# A helical minibinder against ribulose-phosphate 3-epimerase

The binder covered a patch of neighbouring helices and their adjoining loops on ribulose-phosphate 3-epimerase from Lactobacillaceae. This surface mixes alanine, proline and leucine with glutamines, a few charged side chains and exposed backbone. All structures and outcomes described here were computed, and none was measured.

Target sequence: MIKVAPSILSADFANLQRDVQMVEQAGADSLHIDVMDGQFVPNLSFGMSTVAALRPLTSLTLDCHLMIVDPERFVEQFAQAGADLIGVHVESTQHIYHALQLIKQAGAKAEVVVNPGTPLNMIEGLLPLVDQVLIMTVNPGFGGQHFLDAMVTKIAALDALKQKNGYDFDIEVDGGVNDVTVKKCYDAGATVAVAGSYIYDSDDPAQRIEDLKVATN

Starting binder, 66 residues in three helices: STLAEAAKHWLKVWKEALEGLARGEKPKDAKVKMYEAFIEKFKDSDDPRIKKTVAYFRKKIKELQQ

Computed backbone of the complex, before any changes:
Amino acid sequence: MIKVAPSILSADFANLQRDVQMVEQAGADSLHIDVMDGQFVPNLSFGMSTVAALRPLTSLTLDCHLMIVDPERFVEQFAQAGADLIGVHVESTQHIYHALQLIKQAGAKAEVVVNPGTPLNMIEGLLPLVDQVLIMTVNPGFGGQHFLDAMVTKIAALDALKQKNGYDFDIEVDGGVNDVTVKKCYDAGATVAVAGSYIYDSDDPAQRIEDLKVATN
Amino acid sequence: STLAEAAKHWLKVWKEALEGLARGEKPKDAKVKMYEAFIEKFKDSDDPRIKKTVAYFRKKIKELQQ
């Protein structure tokens, strides 16, 4: 079964405690926290103080996805706020190796993220260092997009590289995830799926989490 | 000891940890201190959600000390 990471970008921000605890009670495996700076993506969202506010409210893994330029400026602060996993985009900095080192030195798990157009050879040198890789299956920072089927080949290629070299990182996907597209990702080697509106905009979010798990049974 | 008190305490402990980092404290040591401070304050809580967080922080301390 795939691990499920609800994205709180789709939660009710006026009732965030309720919406986090609801998905935890429904069997979510982690919480995906999208951090946007208005420069890497044309949106603004959560910061370190949001992570700190949530940390004592949940025992879920806090998975912080940093869609910010030069994330090495902030990764230590996110770790101290309570982030368990910190993902940084290979495209976001000239110093990606150093950013990942800082994450690990701060006691968090390190994740590298690739946008749809970025080939895997841009991250091959980072794979011994990371605990997780996020393959974006939509463009970051834009809502309402459907899953990019072309990314299934990239997931499969990353899984092949992982198996060939004996790495043990998780492969995460984010964007356009539902009970149909999650199976395509899982069969290609994905082990974690981020879902936002599929879960939070449903009449039954707990059933949507279960449907993702059943689809990848 | 309510969930709101737990949240306010963590924010306070986090701000103190950032000051320690600025003075040269190692990041992992600062993180362990944060978890320990929270556990010490809330270890006797009857709230099942706080109990889960305390258990989780005890697990995280063990992981960081390896």
């Amino acid at each position: 079964m795939i691990k499920v990471a609800p994205s709180i970008l789709s939660a009710d921000f006026a009732n965030l405690q309720r919406d986090v605890q609801m998905v935890e009670q429904a069997g979510a495996d982690s919480l995906h926290i999208d951090v946007m700076d208005g420069q890497f993506v044309p949106n603004l969202s959560f910061g370190m103080s949001t992570v700190a506010a949530l940390r004592p409210l949940t025992s879920l893994t806090l998975d912080c996805h940093l869609m910010i330029v030069d994330p090495e400026r902030f990764v230590e602060q996110f770790a101290q706020a309570g982030a368990d996993l910190i993902g940084v985009h290979v495209e976001s900095t000239q110093h990606i190796y150093h950013a990942l080192q800082l994450i690990k030195q701060a006691g968090a798990k390190a994740e590298v993220v690739v946008n749809p157009g970025t080939p895997l050879n841009m991250i091959e040198g980072l794979l011994p260092l990371v605990d997780q890789v996020l393959i974006m299956t939509v463009n970051p920072g834009f809502g309402g997009q459907h899953f990019l089927d072309a990314m299934v080949t990239k997931i499969a290629a990353l899984d092949a590289l992982k198996q060939k070299n004996g790495y043990d990182f998780d492969i995460e996907v984010d964007g356009g995830v539902n009970d149909v597209t999650v199976k395509k990702c899982y069969d290609a080697g994905a082990t974690v799926a981020v879902a936002g509106s599929y879960i939070y905009d449903s009449d039954d979010p707990a059933q949507r989490i279960e449907d993702l798990k059943v689809a990848t049974n | 000891s309510t969930l709101a008190e737990a949240a306010k305490h963590w924010l306070k402990v986090w701000k103190e940890a950032l000051e320690g980092l600025a003075r040269g404290e190692k990041p992992k040591d600062a993180k362990v201190k944060m978890y320990e401070a929270f556990i010490e304050k809330f270890k006797d809580s009857d709230d099942p959600r706080i109990k889960k967080t305390v258990a989780y922080f005890r697990k995280k301390i063990k992981e960081l000390q390896q």

Binder helix 1 lay along the target from L57 and P56, past A52, to Q77 and Q80. Helix 2 met the target around A79 to A83 and Q105 to G107, while helix 3 crossed R55, S59 and D84. Each candidate carried one binder mutation and was compared with the current lead, the best design up to that point.

## 1. K31R

Binder K31, in helix 2, hydrogen-bonded to the backbone of target A79 and A83. Replacing it with arginine was a neutral mutation for predicted binding, and the starting design remained the lead. Arginine kept those bonds, added others to the backbone of target A106 and G107, and packed against A79 and Q80. The cost of burying a larger charged group may have offset the additions.

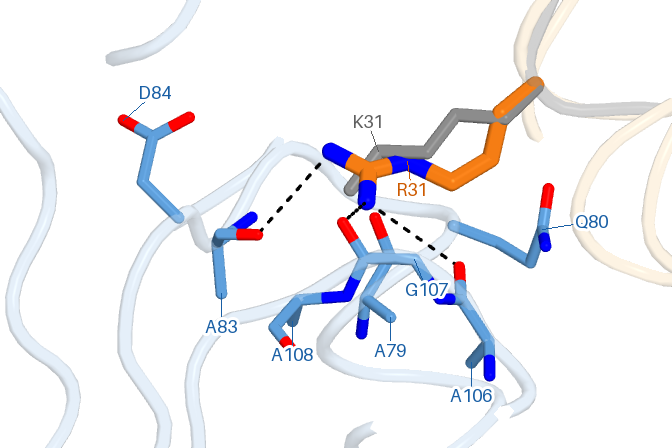
K31R near target A79, Q80, A83, A106 and G107, with the old side chain gray, the new one orange and target residues blue. Only one of the repeated predictions is pictured each time, with dashes for its possible hydrogen bonds; only those that persist from model to model count as bonds in the text.

## 2. L21Q

In helix 1, binder L21 rested against target Q80. For modelled binding, L21Q was inconsequential, and it was not kept. Glutamine exchanged the packing for a hydrogen bond to Q80, which suggests that polar and nonpolar contacts served similarly here.

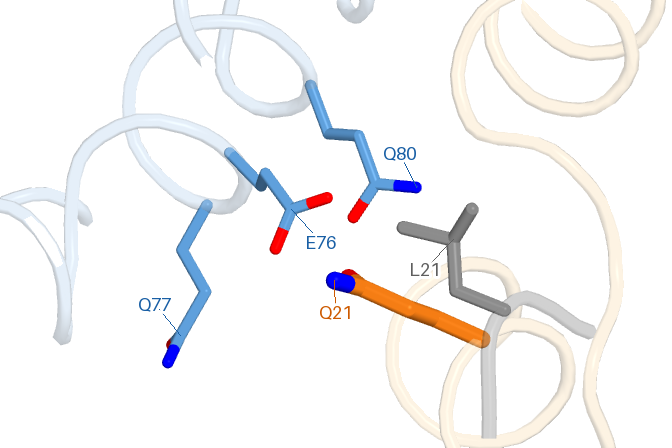
L21Q beside target E76, Q77 and Q80.

## 3. F57W

Binder F57, in helix 3, packed against target R55. After F57W, the binder was expected to bind more loosely, so phenylalanine stayed. The complex could not be modelled reliably, leaving the new contacts unknown. The larger indole ring may simply not have fitted.

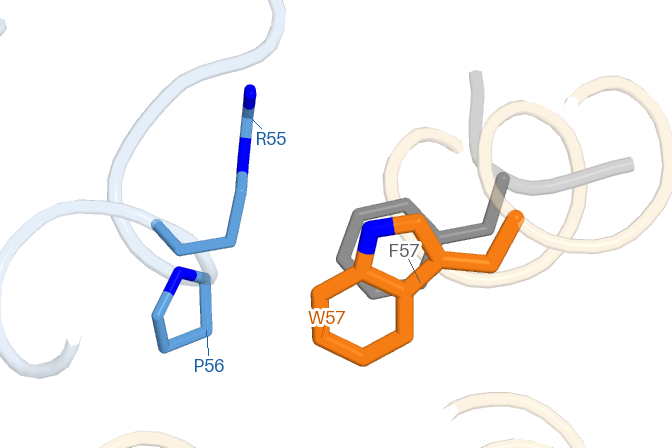
F57W with target R55 and P56.

## 4. Y56T

Binder Y56, also in helix 3, lay against target R55, S59 and D84 and hydrogen-bonded to D84. Predicted binding after Y56T remained comparable, and the lead was unchanged.

Threonine retained only the S59 contact. Binder K31 lost its bond to target A83, and binder K60 sat near the like-charged target R55. A new hydrogen bond from binder K52 to target S59 may have partly compensated.

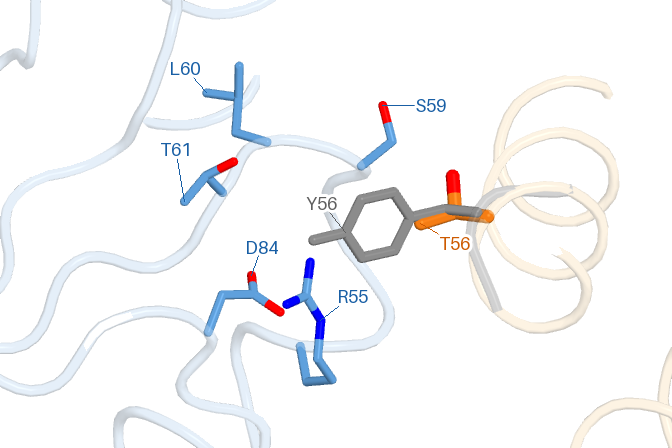
Y56T among target R55, S59, L60, T61 and D84.

## 5. P27T

Binder P27, in helix 2, touched target A106 and made a backbone hydrogen bond to target Q80. The P27T variant was predicted to associate as readily as the current lead and was set aside.

Threonine packed on Q80 and A106 without that bond. Binder K31 lost its bonds to target A79 and A83, and binder K28 left Q105. Binder A17 and K31 gained packing on Q80 and A79, respectively, perhaps balancing the losses.

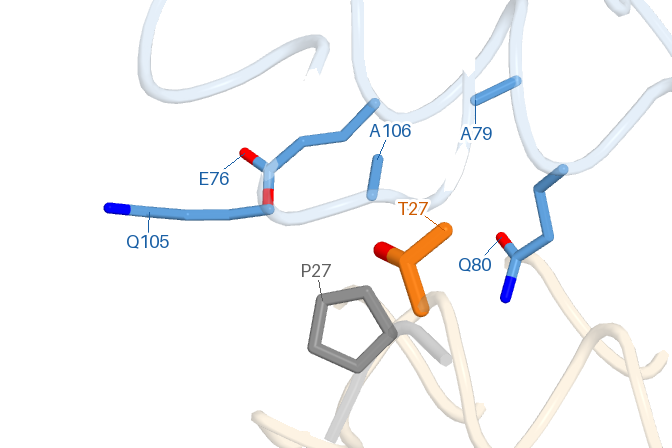
P27T near target E76, A79, Q80, Q105 and A106.

## 6. K26N

Binder K26, in the loop before helix 2, had no persistent contact with the target. The K26N variant bound better in the predictions and became the current lead. Asparagine made no lasting contact either, so the contacts did not explain the gain. Asparagine often caps the start of a helix and might have steadied this one.

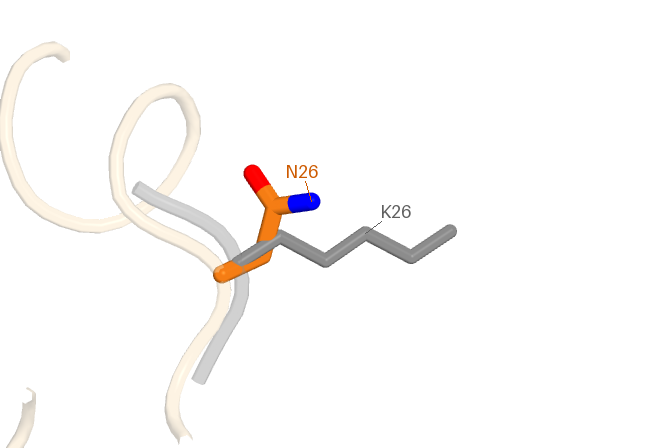
K26N, with no target residue close enough to be drawn.

## 7. K60A

From helix 3, binder K60 formed a salt bridge with target D84. K60A counted as neutral for computed binding and was not carried forward. Alanine was too short to stay in touch with the target. The bridge apparently contributed little, as is common when water competes for both charges.

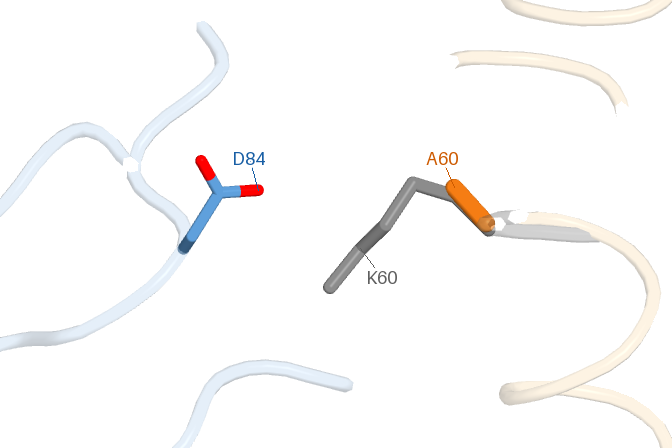
K60A opposite target D84.

## 8. P27V

In the current lead, binder P27 still packed on target A106 and bonded through its backbone to Q80. P27V made no real difference to predicted binding, so proline remained.

Valine packed against target E76, Q80 and A106. Binder K31 again lost its bonds to A79 and A83, but packed on A79 and bonded to the A106 backbone, while binder K28 moved from Q105 to A106. As with threonine, this region seemed able to trade one set of contacts for another.

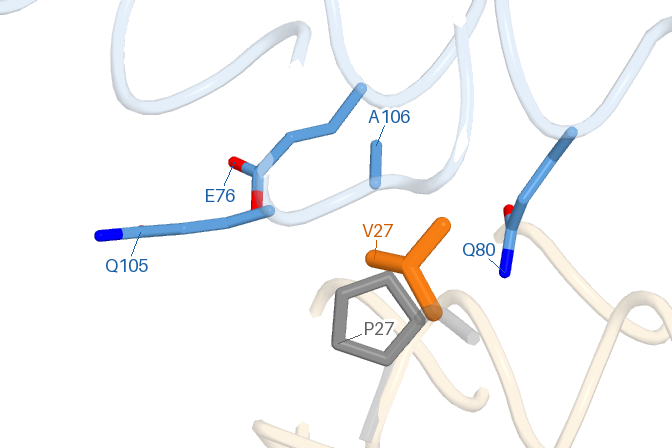
P27V beside target E76, Q80, Q105 and A106.

## 9. F57R

The ring of binder F57 lay against target R55. After F57R, the binder was predicted to bind far more loosely, and the candidate was dropped. No dependable bound arrangement emerged. Repulsion between the arginines is plausible, but uncharged tryptophan had also fared worse, suggesting that the size and shape of phenylalanine mattered too.

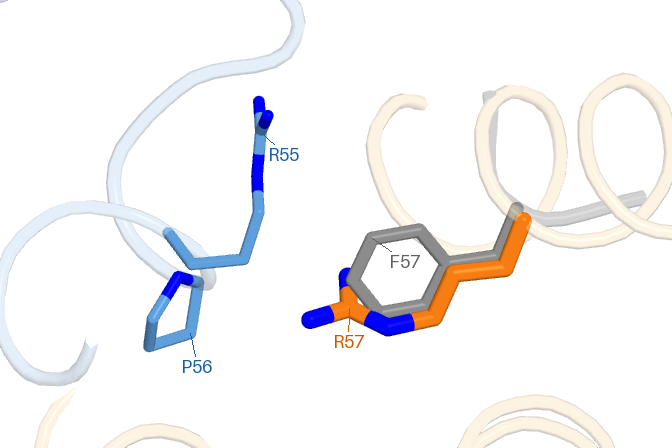
F57R with target R55 and P56.

## 10. W14F

Binder W14, in the middle of helix 1, covered target M48, S49, A52, Q80 and A81. Modelled binding improved after W14F, which joined K26N in the lead. Phenylalanine gave up S49 but kept the other partners. The smaller, wholly nonpolar ring probably fitted more comfortably among the methionine and alanines.

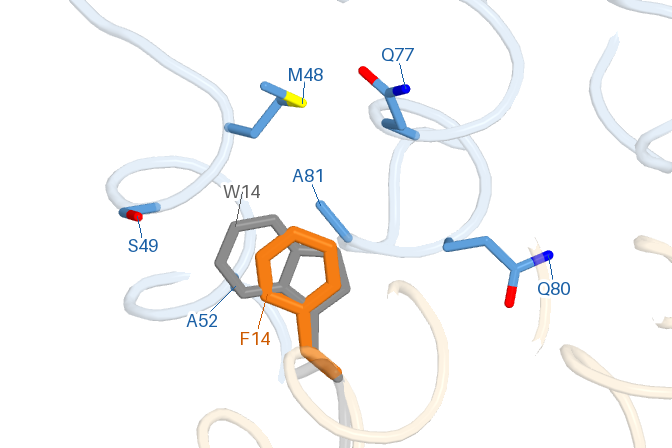
W14F among target M48, S49, A52, Q77, Q80 and A81.

## 11. L18F

Farther along helix 1, binder L18 packed against target Q77. The L18F variant was expected to associate far less readily than the current lead and was discarded.

Phenylalanine still touched Q77, but binder L11 lost its packing on target A52, and binder K52 gained a salt bridge with target E24. These distant changes suggest that the rigid ring shifted the binder out of its preferred seating.

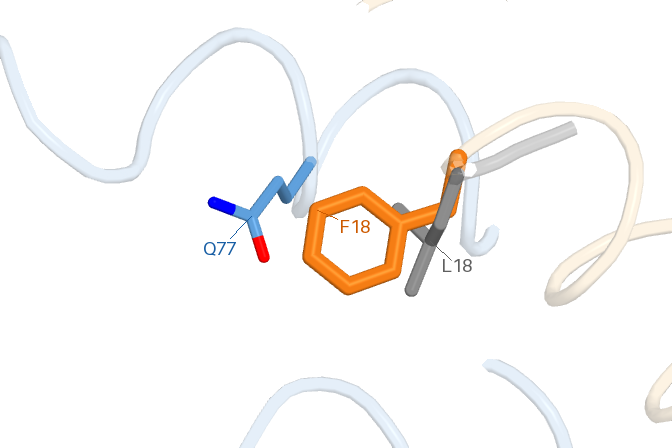
L18F beside target Q77.

## 12. K60M

Binder K60 remained paired with target D84 by a salt bridge. The K60M variant bound about as well in the model and was not adopted. Methionine, long but uncharged, only grazed D84. Together with the alanine result, this implied that the charge pair was dispensable.

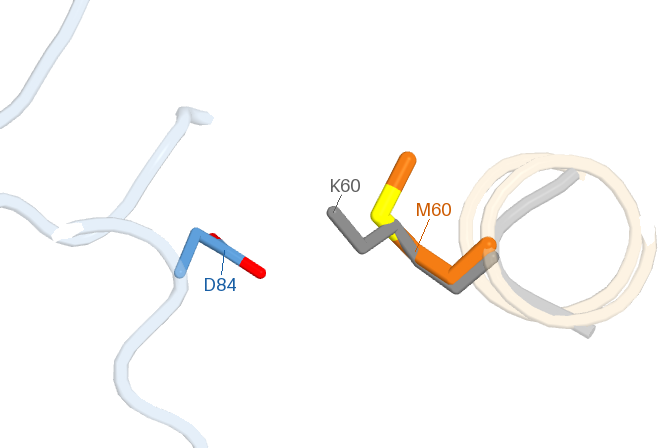
K60M opposite target D84.

## 13. T53V

Binder T53, in helix 3, packed on target P56 and hydrogen-bonded to its backbone. T53V was an upgrade to predicted binding and was added to the lead.

Valine has nearly the same shape as threonine, with a methyl in place of the hydroxyl. It lost the bond, kept the P56 packing and also reached target T58. Nonpolar contact beside the proline was apparently worth more than the hydrogen bond.

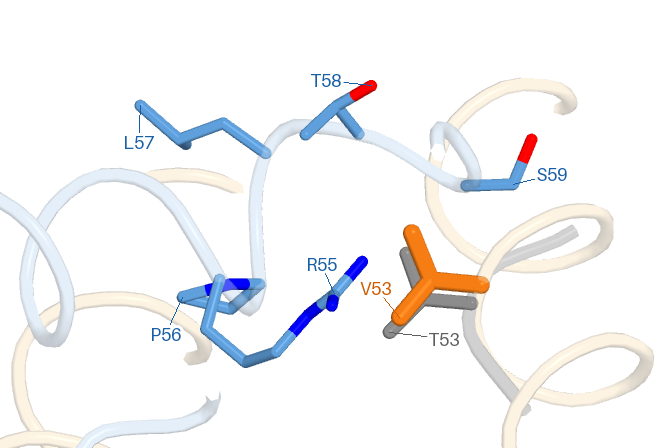
T53V near target R55, P56, L57, T58 and S59.

## 14. L11F

In the current lead, binder L11 of helix 1 only brushed target A52. For computed binding, L11F had little effect, and leucine was retained. Phenylalanine packed on target S49 and A52. The position evidently had room for a ring, but these small residues may have offered little surface to bury.

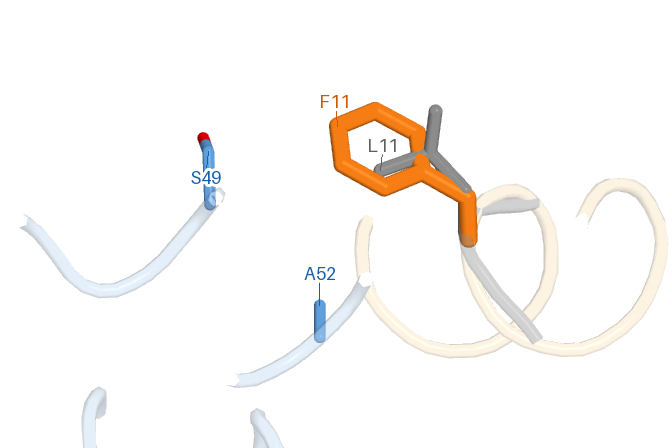
L11F beside target S49 and A52.

## 15. K52Y

Binder K52, in helix 3, made only glancing contact with target S59. After K52Y, the binder was expected to bind much more loosely, and the lead stood. Tyrosine touched S59 just as lightly, so the contacts left the drop unexplained. Loss of the positive charge or an effect on the binder's own fold could have contributed.

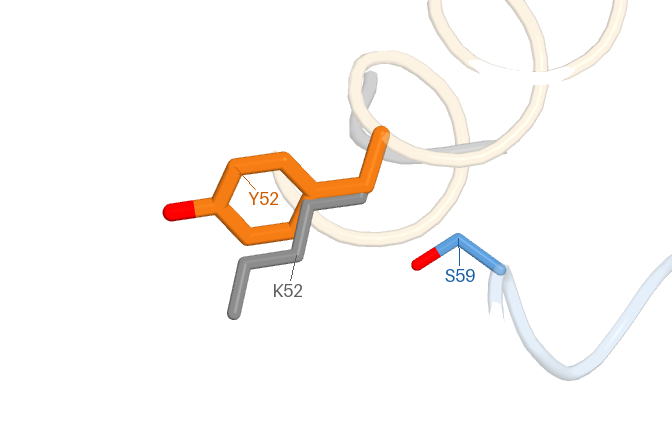
K52Y near target S59.

## 16. A6I

Early in helix 1, binder A6 scarcely reached target P56. Predicted binding deteriorated sharply after A6I, and alanine was kept.

Isoleucine packed on P56, and binder L3 picked up target Q17. However, binder W10 lost packing on target A81, binder L21 left E76, and binder K31 lost its bond to A79. The branched side chain may have acted as a wedge, loosening the other end of the interface.

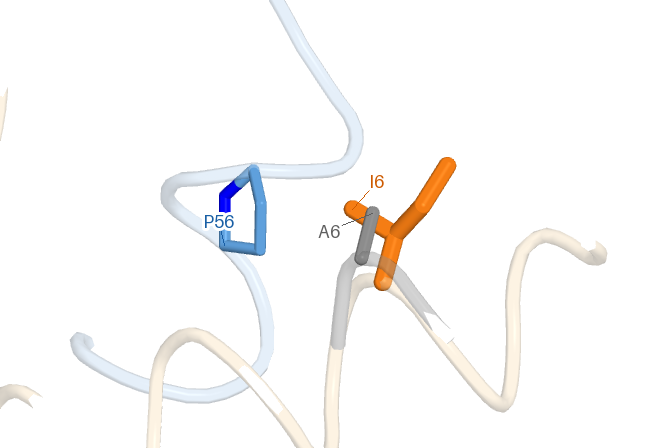
A6I beside target P56.

## 17. A7V

The next binder residue, A7, also lay at the limit of contact with target P56. The A7V variant was predicted to associate more readily than the current lead and replaced it. Valine packed against target A53, P56 and L57, with no losses seen elsewhere. It probably filled a small hydrophobic gap that alanine had left open.

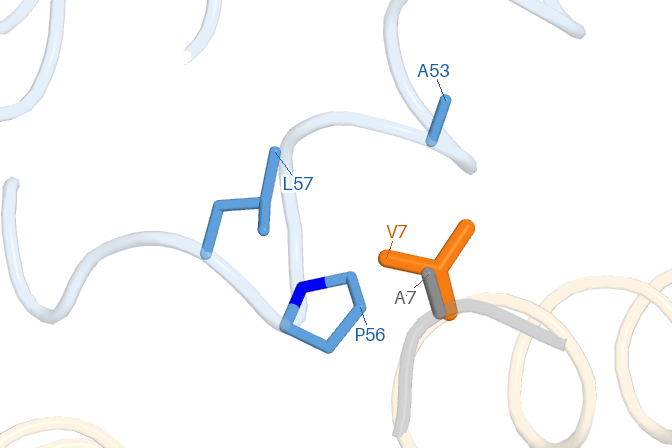
A7V with target A53, P56 and L57.

## 18. Y56Q

Binder Y56 still spanned target R55, S59 and D84, with a hydrogen bond to D84. The Y56Q variant bound worse in the predictions and was not kept.

Glutamine hydrogen-bonded to target R55 and the S59 backbone and packed on S59, but left D84. Binder K28 gained packing on Q105, binder K60 approached R55, and binder K31 lost its A79 bond and G107 packing. Threonine had been tolerated in an earlier lead despite also leaving D84 and bringing K60 near R55, so those changes alone were an unlikely cause. The reason for the difference remained uncertain.

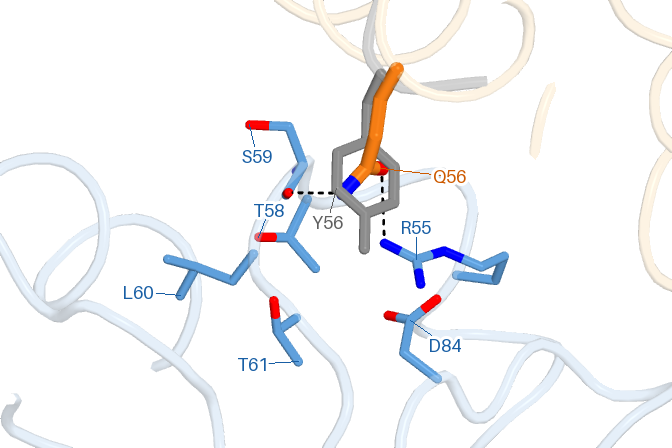
Y56Q among target R55, T58, S59, L60, T61 and D84.

## The resulting design and what the target favors

The best design combined A7V, W14F, K26N and T53V. It was predicted to bind far better than the start, with a confidently modelled interface.

Final binder: STLAEAVKHWLKVFKEALEGLARGENPKDAKVKMYEAFIEKFKDSDDPRIKKVVAYFRKKIKELQQ

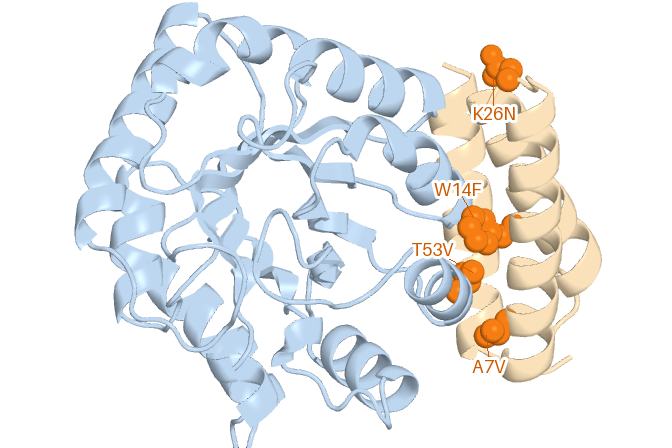
The final complex, with the target pale blue, the binder pale orange and the side chains that differ from the start as orange spheres.

The predictions favored closely fitted nonpolar side chains around target P56 and A52. Valine suited binder positions 7 and 53, on either side of the P56 contact. Phenylalanine suited position 14, over target M48, A52 and A81, and position 57, against R55. Binder W10 spanned this central patch and bonded to the A81 backbone, supported by L3, M34 and F38, although none of these was varied. Away from the interface, asparagine was preferred to lysine at position 26.

The more polar contacts were mostly forgiving. Binder positions 21, 27, 31 and 60 accepted every replacement tried, and neither extra hydrogen bonds nor the D84 salt bridge brought a predicted advantage. Position 11 took leucine or phenylalanine, and position 56 took tyrosine or threonine.

The predictions argued against isoleucine at binder position 6, phenylalanine at 18, tyrosine at 52, glutamine at 56, and tryptophan or arginine at 57. They favored modest changes in size or polarity that improved the local fit while preserving the rest of the interface.